Substitutions in a nanobody designed against the ribonuclease P protein

The nanobody covered a stretch of β-sheet on the Bacillota ribonuclease P protein component, together with neighbouring loops and parts of the flanking helices. This surface mixed aliphatic and aromatic side chains with many arginines and lysines.

Target sequence: MFELPRRRMLKRRNDFQRVYRKGRSLANRYFVLYVFESEELAGRVGFAAGKKLGCAVKRNRVKRLLRESYRLHQQELRPGVALLLVGRQAMLDVKCPVVEKAFISLGRKAGIFKKD

Starting nanobody sequence: QVQLVESGGGLVQPGGSLRLSCAASGRSSFYYLMNWVRQPPGKGLEWVSGISIYGNFKTYADSVEGRFTIIRDNDKKMVYLQMTSLKTEDTAVYYCARDDPSDGVFVYEGQGTQVTVSS

Backbone model:
Amino acid sequence: MFELPRRRMLKRRNDFQRVYRKGRSLANRYFVLYVFESEELAGRVGFAAGKKLGCAVKRNRVKRLLRESYRLHQQELRPGVALLLVGRQAMLDVKCPVVEKAFISLGRKAGIFKKD
Amino acid sequence: QVQLVESGGGLVQPGGSLRLSCAASGRSSFYYLMNWVRQPPGKGLEWVSGISIYGNFKTYADSVEGRFTIIRDNDKKMVYLQMTSLKTEDTAVYYCARDDPSDGVFVYEGQGTQVTVSS
Repeated sequence: MFELPRRRMLKRRNDFQRVYRKGRSLANRYFVLYVFESEELAGRVGFAAGKKLGCAVKRNRVKRLLRESYRLHQQELRPGVALLLVGRQAMLDVKCPVVEKAFISLGRKAGIFKKD
Repeated sequence: QVQLVESGGGLVQPGGSLRLSCAASGRSSFYYLMNWVRQPPGKGLEWVSGISIYGNFKTYADSVEGRFTIIRDNDKKMVYLQMTSLKTEDTAVYYCARDDPSDGVFVYEGQGTQVTVSS
């Protein structure tokens, strides 16, 4: 289990917007994955859960599930990418192993993992 | 801004096929991740399939993988769902939707198209 320090986060609204606008996107039942090739933002990650998902407790749960899935597999990621994960309502009904499997599956399709 | 209109639904027997169409209109470009979602009778919306902006990444719910194919034609601003080997469990109203880029909530504006799979 690896630490995910605050310095690894996408912090600024402009950085979030660059990943949205210029990144490629893939989705599954649980979340949308944005992938942005950037040396400047390489290794950065953001997690989002919109207000329409519900109250702050529900939104924080969604973010925590995404963060945990990322954190457990962050050493498997290839260099040179910034990621944004945006949670969907279906995440409210599942636990961490389901989201983790979905992250691995979608990440493989997106080509974000090291080959070796 | 983007109006989505679904069509192509109908009544079909189990094992049958249908092709759903989604026409986008409006002045803005058609550069969104696009989805099919469905609402079975008495249930909430469930995600069926998604296709990336340029069509090079397609994803499917486990329940439809191998049976449904999502296709897009950006020049015509069309998204399709080719459905084969239909099951009674596929009975639903089907909607074409884009994600809201800030929160991942589905944006759909059409009435949907009814698919009924029954003997």

Nothing was measured in the laboratory: every structure and outcome was a computed prediction. Each mutant was made from, and compared with, the best design at that point, termed the reference. Residues were numbered sequentially along each chain, without an antibody scheme, and all substitutions were in the binder.

1. When L33R was made in the starting binder, predicted binding went down. L33 had rested against target strand residues S25, L26 and A27, whereas the mutant could not be placed reliably. A long, charged side chain was probably a poor match for this largely nonpolar patch.

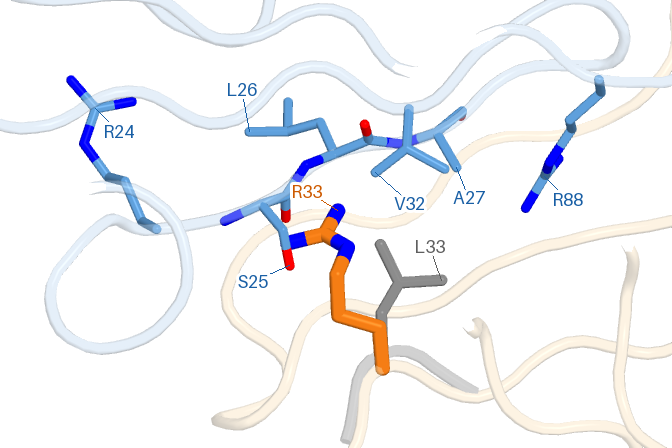
L33R overlaid on the reference pose, with the old side chain in gray, the new one in orange and target residues, including S25, L26 and A27, in blue. Only one of the repeated predictions is pictured each time, with dashes for its possible hydrogen bonds; the text follows the consensus of the predictions, so the two can differ.

2. The P101W mutant was compared with the reference, and its predicted binding was judged worse. The proline had only grazed target Y20 and Y34. No dependable complex emerged with tryptophan, so either added bulk or loss of proline's backbone constraint could have been responsible.

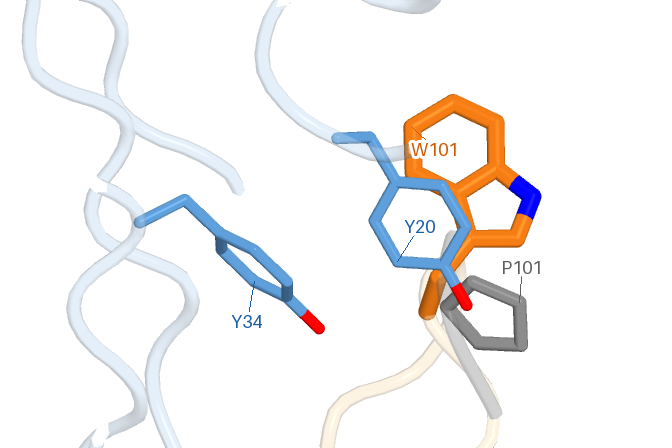
P101W beside target Y20 and Y34.

3. The sequence containing G104L was predicted to bind more loosely. G104 had made glancing contact with target V86 and R88, and the mutant's position was uncertain. Glycine, lacking a side chain, may have allowed a close approach or a loop shape that leucine could not.

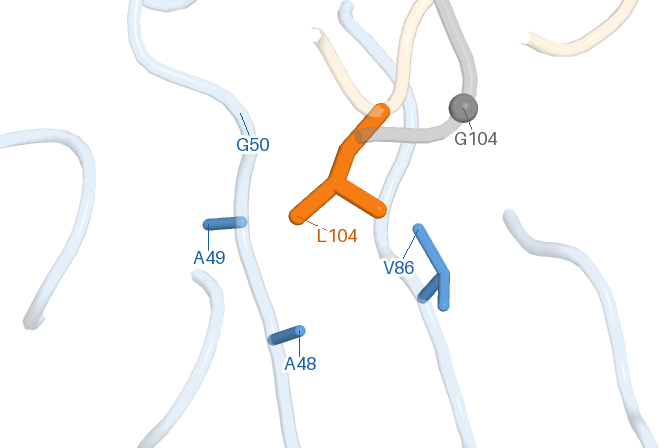
G104L near target A48, A49, G50 and V86.

4. With I53Q and Y54D together, binding was expected to improve, and this mutant became the reference. Neither original residue had held a steady target contact. Q53, whose amide can both donate and accept hydrogen bonds, bonded to target S25 and to the backbone of G23 and S25, while D54 remained unengaged. Elsewhere, binder D103 gained packing and a salt bridge with target K52. The new hydrogen bonds offered a plausible explanation, but the effects of the two substitutions were not separated.

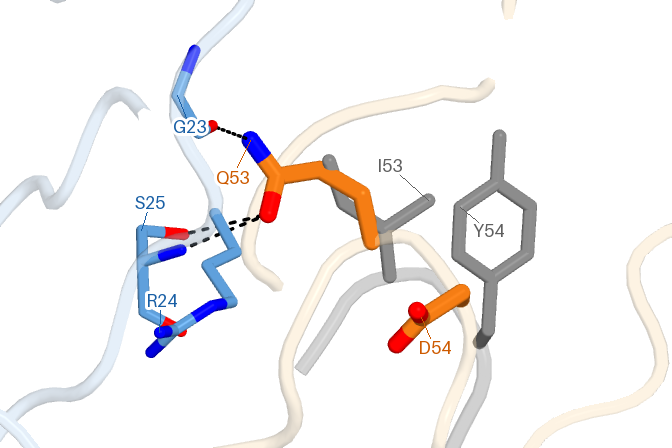
I53Q and Y54D alongside target G23, R24 and S25.

5. In the model, Q53Y with F57Y decreased binding. Y57 kept the phenylalanine's contacts with target R24 and L26 and added a hydrogen bond to R24. Y53, however, merely brushed target G23 and replaced none of the glutamine's hydrogen bonds. That loss may have outweighed the gain, although neither substitution was examined alone.

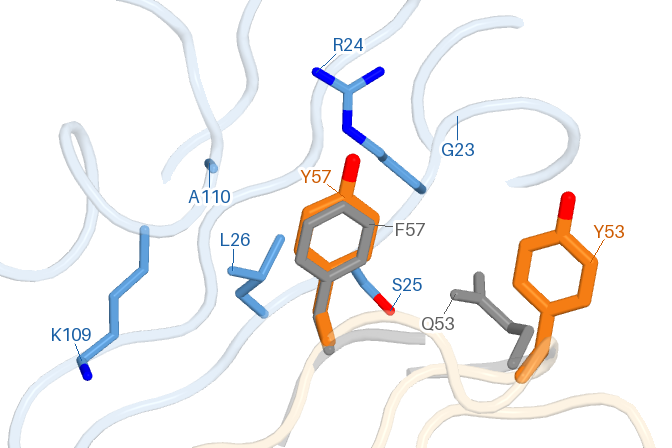
Q53Y and F57Y with target G23, R24, S25 and L26.

6. For P101G, the computed binding outlook was strongly negative. In the current reference, P101 lay against target Y20 and V86; with glycine, no trustworthy arrangement was found. Removing the ring probably cost both packing and loop rigidity. Taken with P101W, this suggested that proline's particular shape mattered, since a larger and a smaller residue had both fared worse.

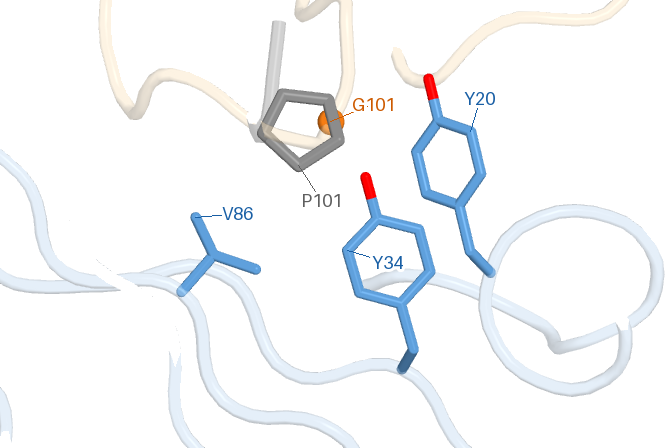
P101G near target Y20, Y34 and V86.

7. When N35F was introduced, predicted binding fell sharply. N35 had hydrogen-bonded to target R88, whereas phenylalanine leaned on target A27. Binder L33 exchanged its contact with A27 for one with target V32, and binder D99 gained a hydrogen bond to target Y34. These additions apparently could not make up for depriving R88 of a polar partner.

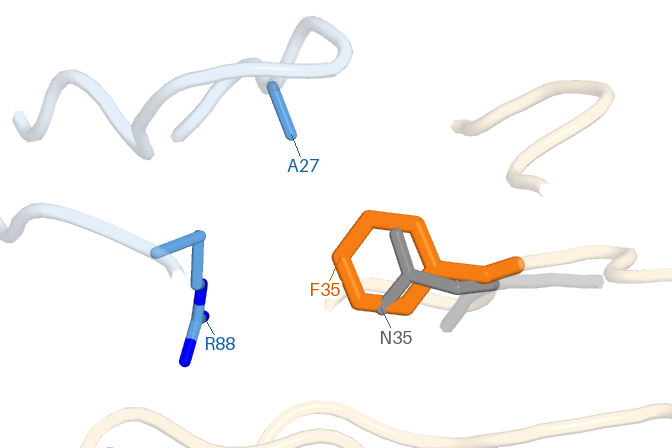
N35F with target A27 and R88.

8. The L33W mutant was set against the reference, and its modelled binding was much worse. Leucine had fitted against target S25, L26 and A27, but the tryptophan mutant had no reliable placement. The indole was probably too large for the space, despite being hydrophobic.

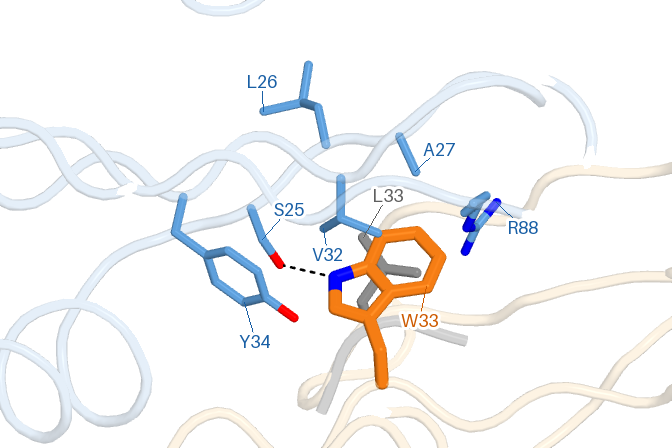
L33W among target S25, L26, A27, V32 and Y34.

9. The sequence containing S102E was predicted to bind more tightly and was carried forward as the reference. Serine had only skimmed target G50 and K51. Glutamate formed a salt bridge with target R13 and both hydrogen-bonded to and lay against target Y20. Its length and negative charge seemed to suit this basic helix, enough to offset the loss of the salt bridge between binder D103 and target K52.

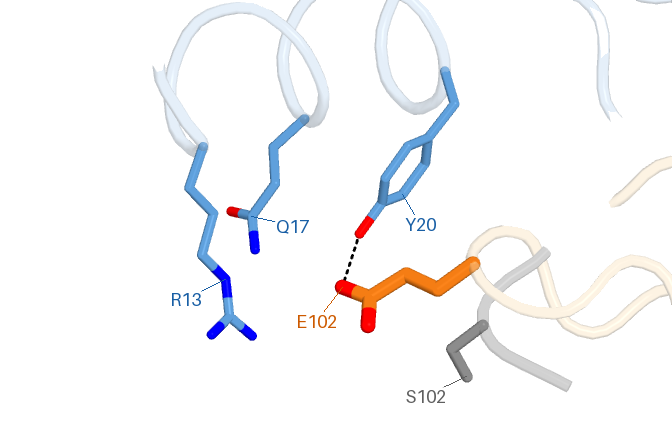
S102E beside target R13, Q17 and Y20.

10. With L33T, binding was expected to be severely compromised. Threonine touched and hydrogen-bonded to target S25 but lacked leucine's contacts with L26 and A27. Binder Q53 and D99 gained hydrogen bonds to target Y20, each involving backbone atoms, and binder T59 met target L26. The net decline suggested that nonpolar coverage of the strand was worth more than these additions.

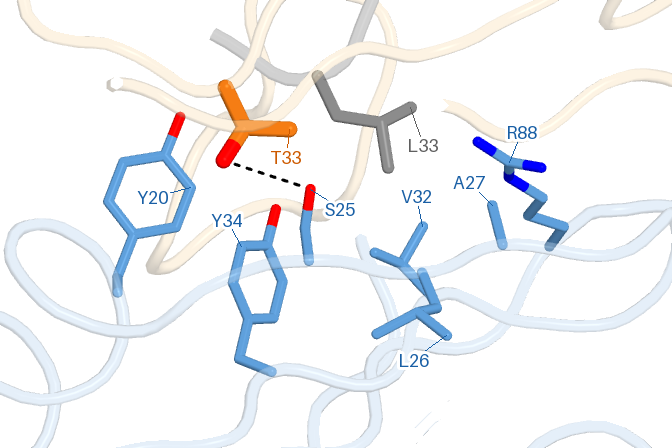
L33T with target Y20, S25, L26 and A27.

11. According to the model, G104Y with F106D greatly decreased binding. G104 had lightly touched target V86, G87 and R88, whereas tyrosine settled against target Y20, A48 and V86. D106 replaced the phenylalanine's packing against R88 with a salt bridge, but binder D99 lost its own bridge to that arginine. Binder D100 gained a backbone hydrogen bond to Y20. Competition for R88 or distortion of the loop might have explained the result, which could not be assigned to either substitution.

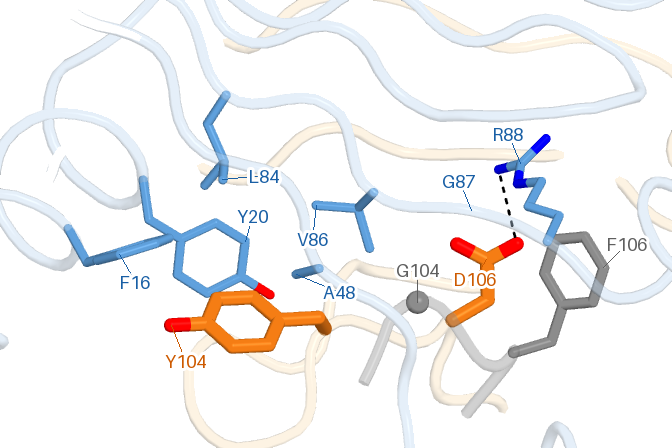
G104Y and F106D among target Y20, A48, V86 and R88.

12. For L33W, now made in the reference carrying E102, the predicted outlook was again strongly negative. Leucine's contacts with target S25, L26 and A27 gave way to an ill-defined complex. The gain at position 102 evidently did not offset the presumed crowding.

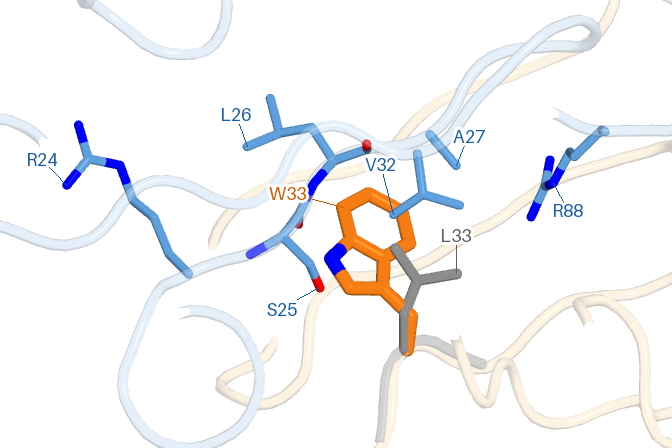
L33W superimposed on the reference pose, near target S25, L26, A27 and V32.

13. When S52D was made, predicted binding went down. Serine and aspartate each made only marginal contact with target S25, so the contacts did not explain the decline. An added negative charge was thus no guarantee of improvement, even against a basic target.

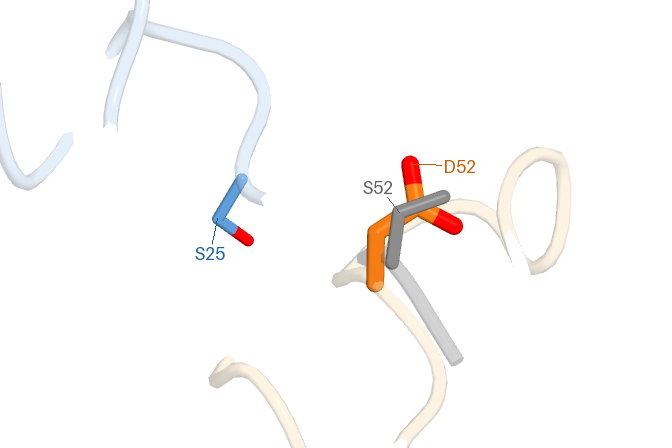
S52D next to target S25.

14. The Q53L mutant was assessed against the reference, and its computed binding was far worse. Glutamine's hydrogen bonds to target S25 and the backbone of G23 and S25 disappeared, and leucine found no lasting contact. This single substitution supported the inference that the position needed a well-placed polar group, consistent with the earlier designs bearing isoleucine or tyrosine there.

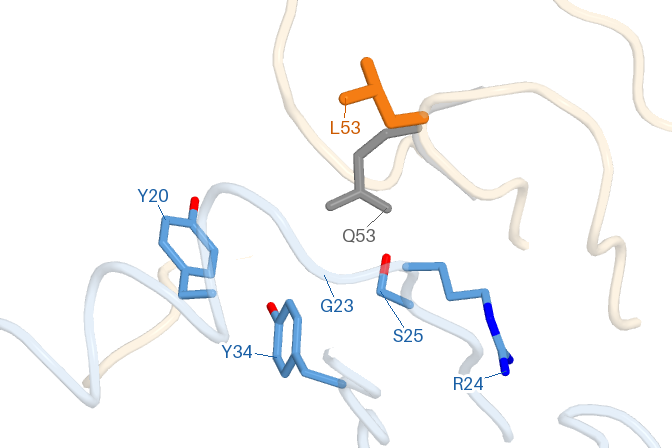
Q53L alongside target G23, R24 and S25.

15. The sequence containing S52H was predicted to bind much more loosely. Serine had sat just within reach of target S25, and the histidine mutant could not be positioned with confidence. Together with S52D, this suggested a confined site suited to a small residue, however little contact that residue made.

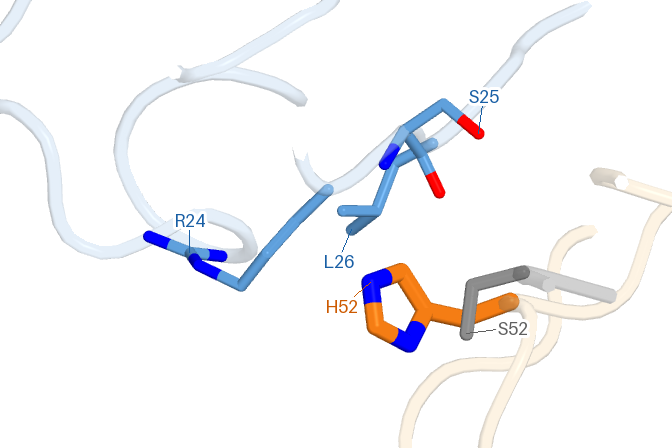
S52H near target R24, S25 and L26.

16. With N35K and F57M combined, binding was expected to suffer greatly. N35 had hydrogen-bonded to target R88, and F57 had lain against target R24 and L26; the mutant gave no credible binding geometry. Lysine may have been repelled by R88, and methionine lacked a flat aromatic face, but their separate contributions remained unknown.

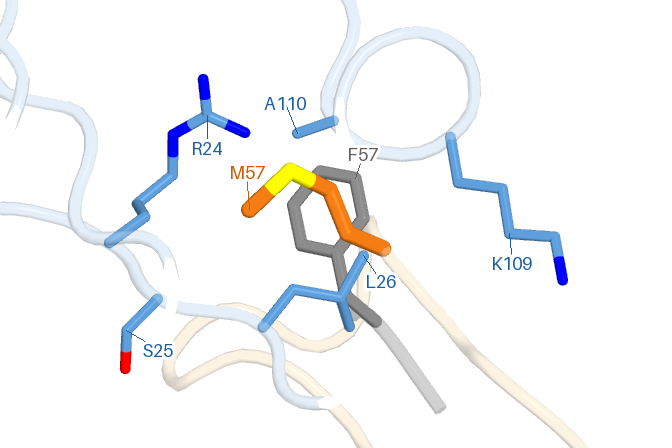
F57M with target R24, L26, K109 and A110.

17. In the model, F57W increased binding, and the mutant became the reference. Tryptophan retained the contacts with target R24 and L26 and extended to target S25, V35 and A110. Binder Y31 also gained contact with target K22 and a hydrogen bond to the G23 backbone, while binder Q53 came to rest against R24. The larger ring probably filled space between strand and helix that phenylalanine had left open.

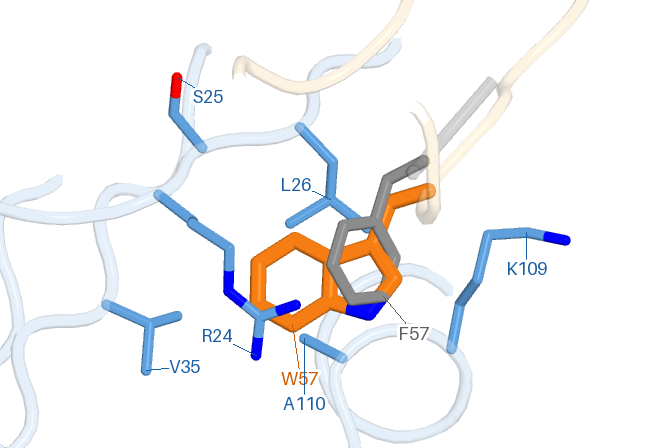
F57W among target R24, S25, L26, V35 and A110.

The best design overall carried I53Q, Y54D, F57W and S102E. Its predicted binding was far better than that of the starting nanobody, and its interface was modelled with confidence.

Final nanobody sequence: QVQLVESGGGLVQPGGSLRLSCAASGRSSFYYLMNWVRQPPGKGLEWVSGISQDGNWKTYADSVEGRFTIIRDNDKKMVYLQMTSLKTEDTAVYYCARDDPEDGVFVYEGQGTQVTVSS

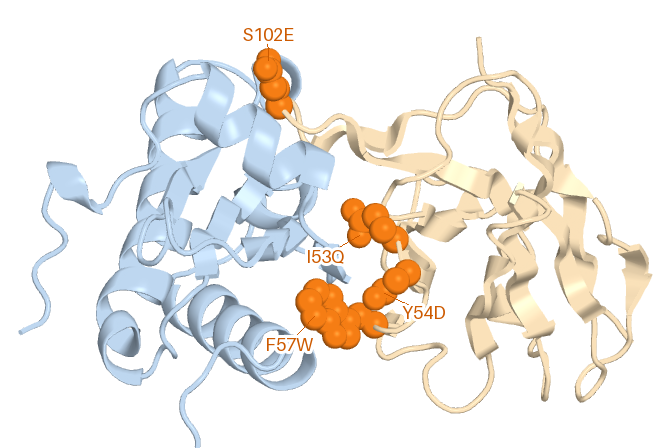
The whole final complex, with the target in pale blue, the binder in pale orange and side chains that differ from the start as orange spheres.

Along the target strand from R24 to A27, the predictions favored a medium-sized aliphatic residue at binder position 33, a hydrogen-bonding amide at 53 and a broad aromatic ring at 57. Binder W47 and T59 also engaged this region, although neither was varied. Around target R88, the preferred arrangement combined a hydrogen bond from binder N35, a salt bridge from D99 and packing from F106. Acidic residues suited sites where they could reach a basic partner: binder E102 paired with target R13, and binder D54, never tested alone, paired with target R24 in the final complex.

The predictions also favored keeping the binder's compact S52, P101 and G104. They argued against charged, bulky or short polar residues at 33, hydrophobic residues at 53, larger residues at 52 or 104, and replacement of the partners of target R88, even where a substitution brought new contacts of its own.